User: What is the target, and where does the binder sit on it?

Model: The target is an HPt domain-containing protein from Caulobacteraceae, possibly just one domain of it. The site is mostly helical, with a hydrophobic patch bordered by arginines, a histidine and acidic residues.

User: Here is the target sequence: MGNDPLAPLRARFTQRCVDDVATLRSLLNQDPVVRREPLRMLAHRLSGIAGSFGHTSLSTLAGDIDYDLTQDQLVTDEKLSELVTALELIIREVRGSGPTGS

The starting design is this 90-residue minibinder: MTREEIERILRALGPGAEAYPLPGDAVLAVLRRKNRTGYTSIRVVARRAPSGEVEYDIALYDELTKDALELPPITDPEEADAAIRALAAN

Backbone model:
Amino acid sequence: MGNDPLAPLRARFTQRCVDDVATLRSLLNQDPVVRREPLRMLAHRLSGIAGSFGHTSLSTLAGDIDYDLTQDQLVTDEKLSELVTALELIIREVRGSGPTGS
Amino acid sequence: MTREEIERILRALGPGAEAYPLPGDAVLAVLRRKNRTGYTSIRVVARRAPSGEVEYDIALYDELTKDALELPPITDPEEADAAIRALAAN
């Protein structure tokens, strides 16, 4: 008993994080001007959703990226790489805390 | 949907939640939460099946991108209540 009522949703969020890493790596290969809108949409969604699961650091980082893009500032590759790293840490924690194997 | 069933959902969502009637003996209950750049909503659709059982579809919804992260349907009102409260607490 005492099951996490959000466990299925957390699993879907983790899979979304995996998909987002792939998307962000693709965006890192694009011109900063061209990637602005896809990156903003991803960052906005991620900031809100991550916060709803208590991933405050991820939510803040994504929110900062979203905010910068809303202010017509370009986001550096370094900042995008920080976001990828934050996502990978969450994925690793979830998968490392469960049974060994994928 | 009975008034009591709707009020239970609204209590689980918390202050500021709103309910909108839907066709087919159903309700949409929504709590919108502002973040720095927009709104993330908790959306609950509760619909009474012909069997008399209520099915709850609960999701996190991003107002800007229209993207949703959905729980599998829930038919146990206690399970639905727990899930809604857990989302609202974050």

How do they meet?

Model: Binder Leu60 and Leu69 cover the patch formed by target Leu9, Phe13, Ile49 and Phe53. Binder Asp67 pairs with target Arg16 and Arg45, and the binder's second helix lies against target Pro5 and Leu6. All the structures are models, and the binding outcomes are predicted from them rather than measured.

User: What do L60F and L69Y do?

Model: This design is expected to be a much weaker binder. Both leucines, on strands 4 and 5, sit on the hydrophobic patch, and with aromatic replacements no reliable complex emerges. The rings may be too bulky together. The start remains the working design.

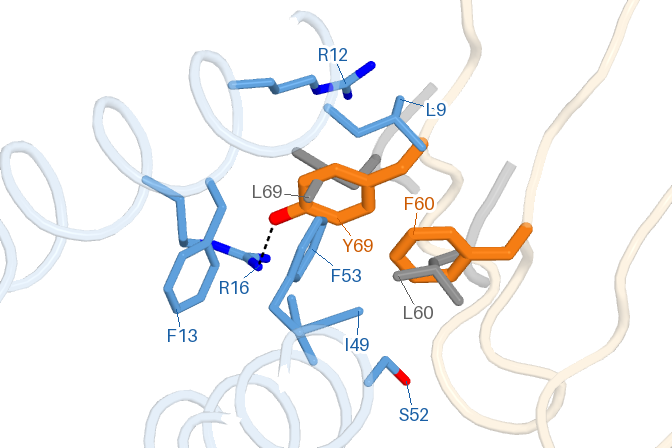
L60F and L69Y, with old side chains in gray, new ones in orange, and target residues including Leu9, Phe13 and Phe53 in blue. Here and below, any dashes link polar atoms that lie close in one sampled model; a bond that most other predictions lack is treated as absent in the text.

User: What about S41Q with E79L?

Model: The predicted effect is positive. Binder position 41, on strand 3, has no lasting target contact before or after. On helix 2, Leu79 rests against target Pro5, which the glutamate does not engage. A nonpolar side chain plausibly suits the proline ring, though neither edit is tested alone. Both enter the working design.

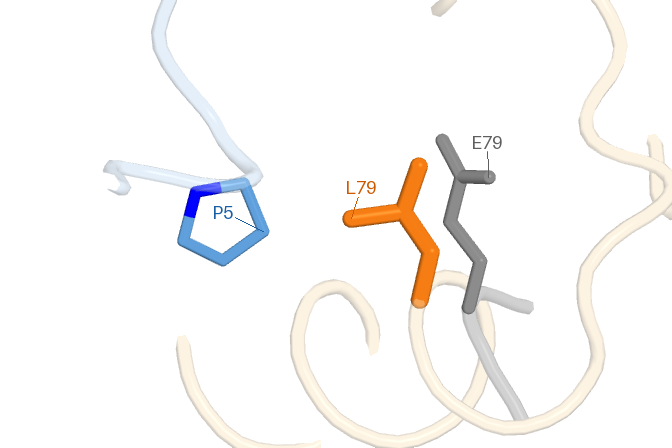
E79L beside target Pro5.

User: And L69F with A83V?

Model: The pair is computed to be unfavorable and is dropped. Phe69 gains target Arg16 but loses Leu9, while position 83 on helix 2 still only grazes the target. Binder Leu60 also loses target Leu9, and Asp67 its salt bridge to target Arg45, suggesting that the ring shifts its neighbors.

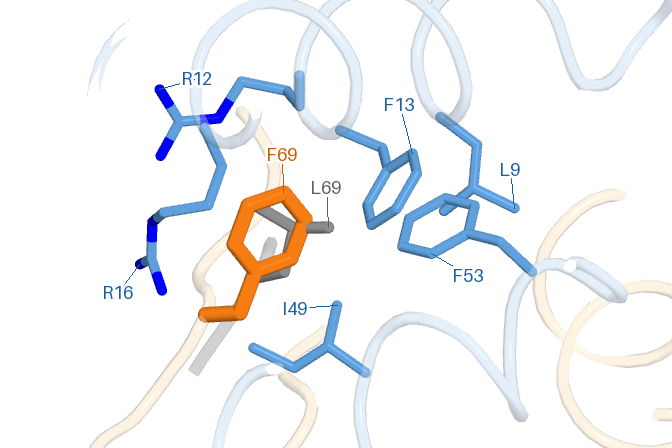
L69F among target Leu9, Phe13, Arg16 and Phe53.

User: How do R36V and D62G fare?

Model: They are predicted to be severely damaging, leaving the binder's placement uncertain. Valine cannot keep the salt bridge from loop residue Arg36 to target Asp64. Asp62 only brushes target His44 and Arg45, but glycine there may loosen strand 4.

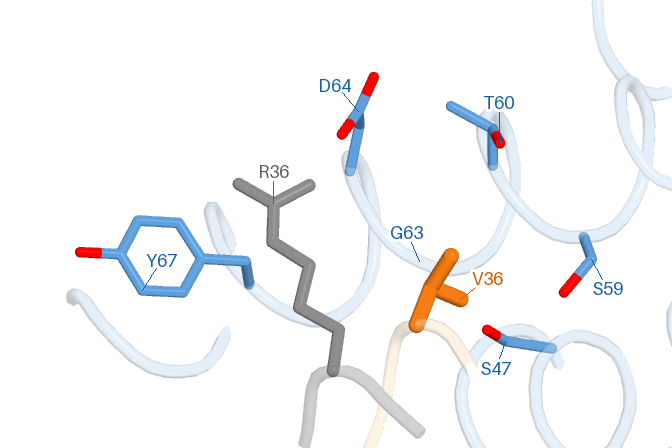
R36V near target Gly63, Asp64 and Tyr67.

User: What happens with D67W and L69D?

Model: The predicted effect is strongly negative. On strand 5, Trp67 lies against target Arg16 and Arg45 without the aspartate's salt bridges. Asp69 pairs with Arg16 but gives up target Phe13, Ile49 and Phe53. The new charge pair probably cannot repay those losses.

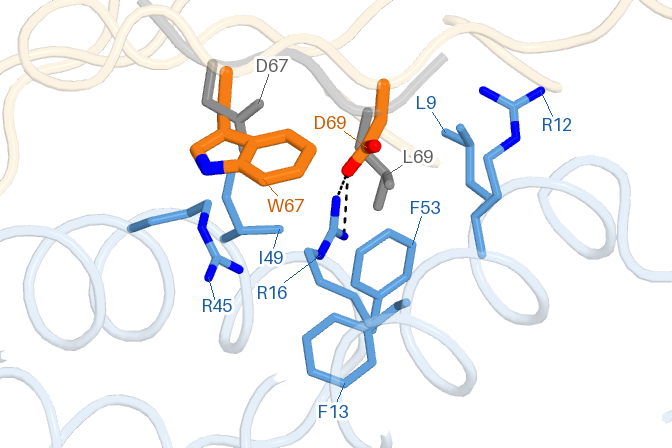
D67W and L69D with target Phe13, Arg16, Arg45 and Phe53.

User: And R33Y plus T37R?

Model: A far weaker binder is expected, with no dependable docking. Arg33, on strand 2, hardly reaches target Ser52, whereas loop residue Thr37 hydrogen-bonds to target His44 and Asp66. A long arginine may not fit where that small hydroxyl does.

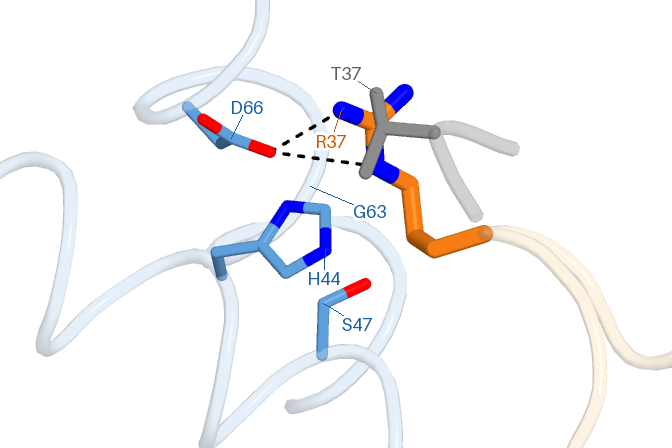
T37R near target His44 and Asp66.

User: What do N35D and L60G give?

Model: They are computed to be highly unfavorable, and the model settles on no convincing arrangement. Asn35, on strand 2, merely skims target Gly48. Leu60 touches target Leu9, Ile49, Ser52 and Phe53, so removing its side chain likely hollows out the interface.

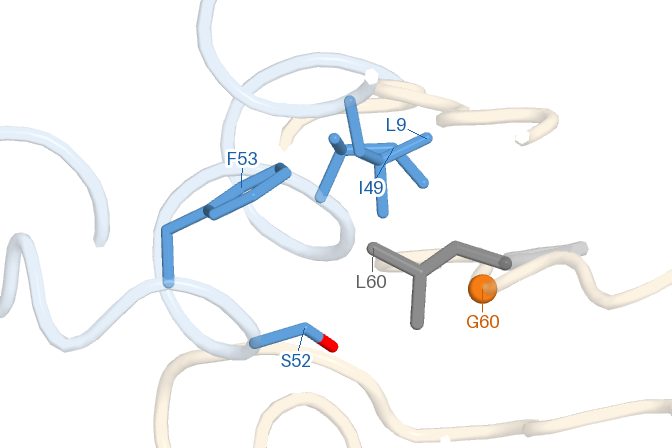
L60G, laid onto the working design's pose, with target Leu9, Ile49, Ser52 and Phe53.

User: How about E70P and L71H?

Model: This design is expected to be a stronger binder. Pro70 keeps the backbone hydrogen bond to target Arg12 and may stiffen the end of strand 5. In the following loop, His71 retains the leucine's contacts with target Pro8 and Leu9 and adds a hydrogen bond to the backbone of Pro5. Either edit could be responsible, and both join the working design.

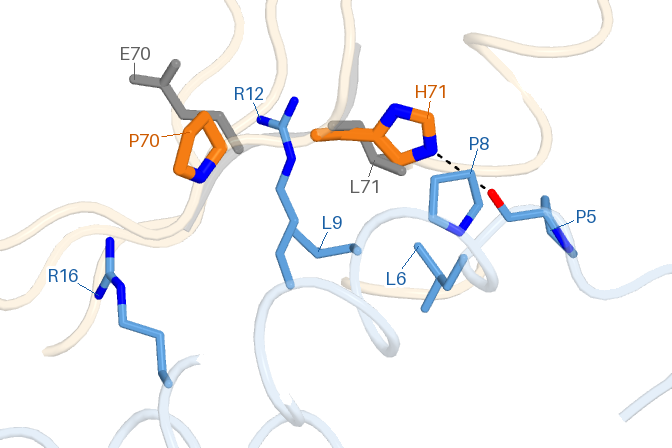
E70P and L71H beside target Pro5, Pro8, Leu9 and Arg12.

User: On that background, what do L69F and A83V do?

Model: The predicted effect is again negative. Phe69 adds target Ile49 and Val83 settles against target Pro5, but binder Asp67 loses its salt bridge to Arg45, and Ala68 its backbone hydrogen bond to Arg16. The extra packing seems to come at the expense of strand 5's polar contacts.

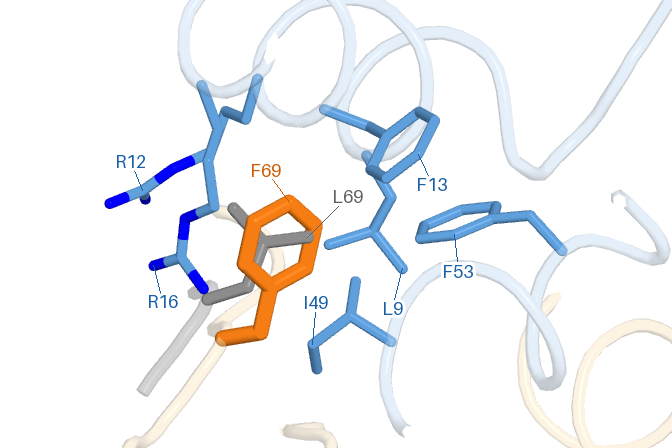
L69F with target Phe13, Arg16, Ile49 and Phe53.

User: And L69F with A86G?

Model: A weaker binder is expected. Phe69 again reaches target Ile49, and the same polar contacts disappear. On helix 2, Gly86 lacks the methyl group that alanine rests on target Leu6, which may add to the cost.

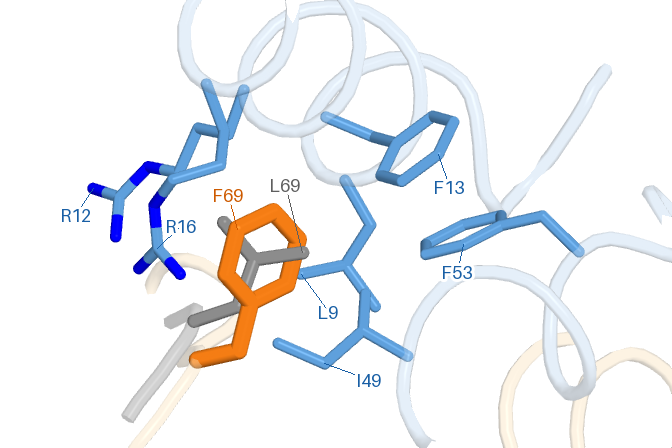
L69F amid target Leu9, Phe13, Ile49 and Phe53.

User: What about A68R with L69F?

Model: This pair is predicted to be tolerated, with no clear change, so the working design stays. Arg68 loses the backbone hydrogen bond and only brushes target Arg16. Phe69 adds target Ile49, and Asp67 again loses its bridge to target Arg45. The contacts do not explain why this pairing escapes a penalty.

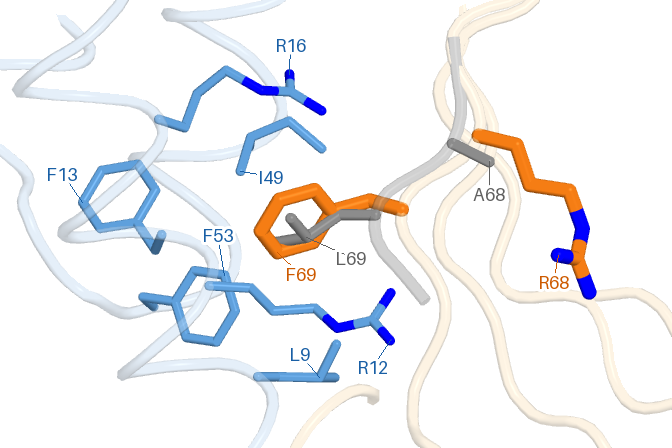
A68R and L69F near target Arg12, Phe13, Arg16 and Ile49.

User: How do D62E and L69R turn out?

Model: They are predicted to be very damaging, and no trustworthy complex forms. Asp62 has only glancing contacts, while Leu69 is central. Arginine there would put positive charge on the hydrophobic patch beside target Arg12 and Arg16, a likely source of trouble.

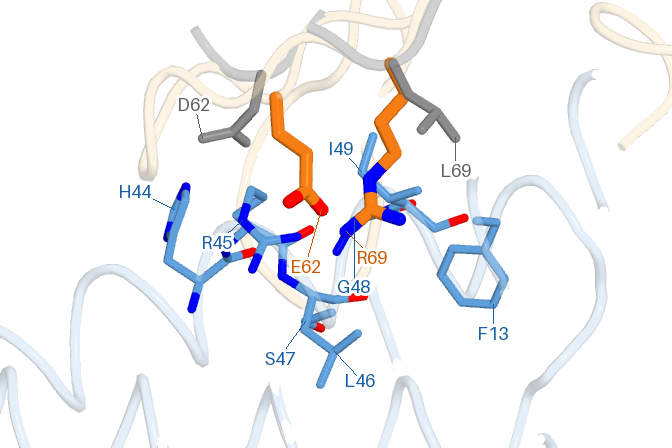
D62E and L69R, laid onto the working design's pose, with target Phe13, His44, Arg45 and Ile49.

User: What about L60N and A86M?

Model: The design is computed to be strongly unfavorable. Of the leucine's partners, Asn60 keeps only target Ile49. Met86 extends beyond target Leu6 to Leu9 and Phe53, but apparently cannot make up for a polar amide on the patch. Binder Asn90 also loses its hydrogen bond to the backbone of target Ser52.

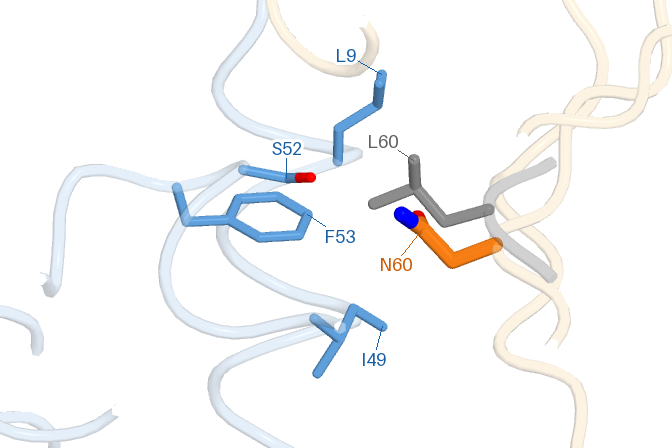
L60N with target Leu9, Ile49, Ser52 and Phe53.

User: And D62L with P72E?

Model: A much weaker binder is expected. Leu62 trades light contact for packing against target Arg45, Gly48 and Ile49, while binder Leu60 loses Ile49. In the loop, Glu72 keeps target Pro8 but loses Arg12. Leu62 may crowd Leu60, or the loop may need proline's rigidity.

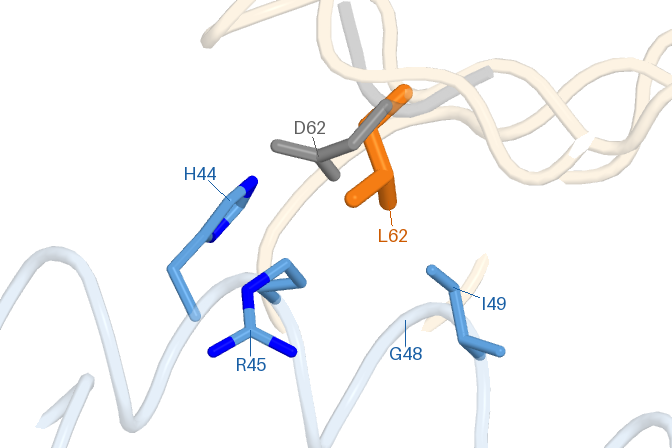
D62L beside target His44, Arg45, Gly48 and Ile49.

User: What do D62E and P70A do?

Model: The predicted effect is neutral, and neither is kept. The longer Glu62 hydrogen-bonds to target His44, and Ala70 preserves the backbone bond to target Arg12, which needs no particular side chain. This points to L69R as the likelier problem in the earlier D62E design.

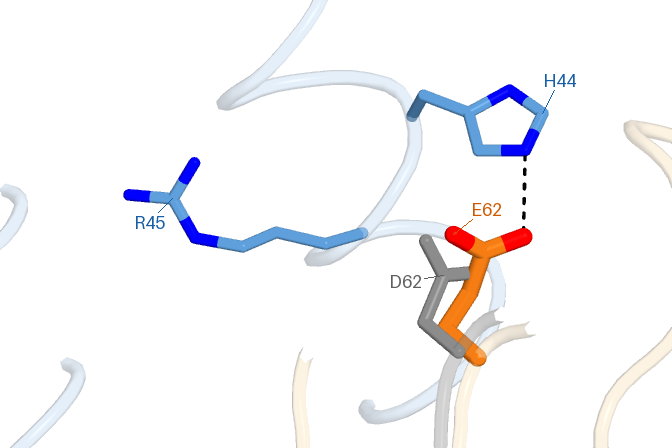
D62E near target His44 and Arg45.

User: How about R36H and H71M?

Model: These are computed to be unfavorable. His36 touches target Gly63 instead of pairing with Asp64. Met71 still lies against target Pro8 and Leu9 but cannot donate the hydrogen bond to Pro5, and binder Asn90 moves from target Ser52 to Phe53. The lost polar contacts probably account for the decline.

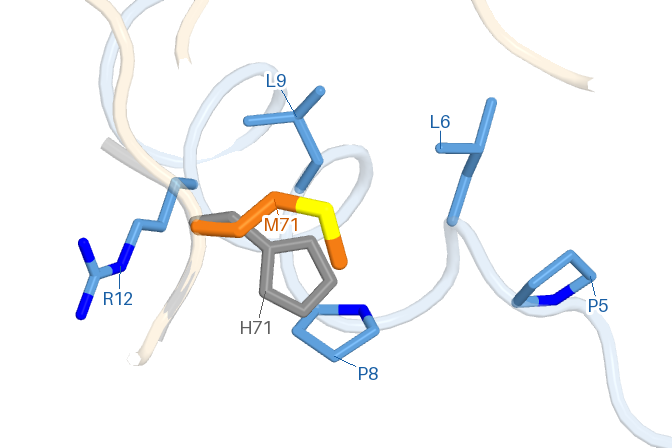
H71M with target Pro5, Pro8 and Leu9.

User: Which design is best overall?

Model: The working design carrying S41Q, E79L, E70P and L71H, which is expected to be a much stronger binder than the start and has a confidently modeled interface.

Its sequence is: MTREEIERILRALGPGAEAYPLPGDAVLAVLRRKNRTGYTQIRVVARRAPSGEVEYDIALYDELTKDALPHPPITDPELADAAIRALAAN

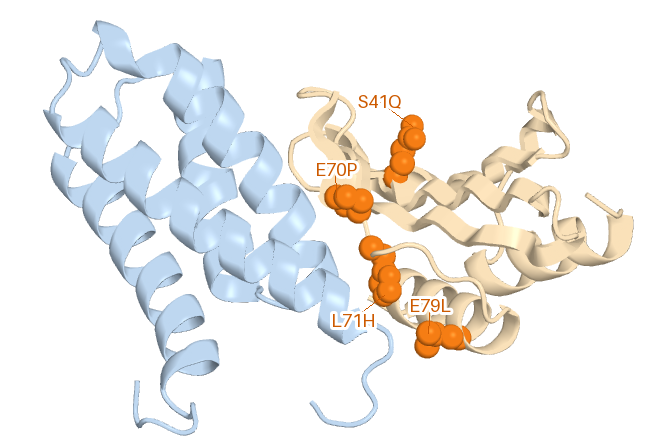
The final complex, with the target in pale blue, the binder in pale orange, and the S41Q, E70P, L71H and E79L side chains as orange spheres.

User: What does this target want from a binder?

Model: The predictions favor leucines at binder positions 60 and 69, covering target Leu9, Phe13, Ile49 and Phe53. Around them, they favor matched polar partners: Asp67 for target Arg16 and Arg45, Arg36 for target Asp64, and the small Thr37 for target His44 and Asp66, plus backbone hydrogen bonds from strand 5 to target Arg12 and Arg16.

Near target Pro5 and Leu6, the favored combination is His71, which both packs and hydrogen-bonds, with a nonpolar helix face including Leu79, Ala86 and Leu87. Binder position 62 accepts either acidic residue, and position 70 either proline or alanine.

Because the edits come in pairs, single-position preferences are inferences. Still, the predictions argue against glycine, polar or charged residues in place of the central leucines, and show no gain from aromatics there. They also discourage buying extra packing with the surrounding salt bridges and hydrogen bonds.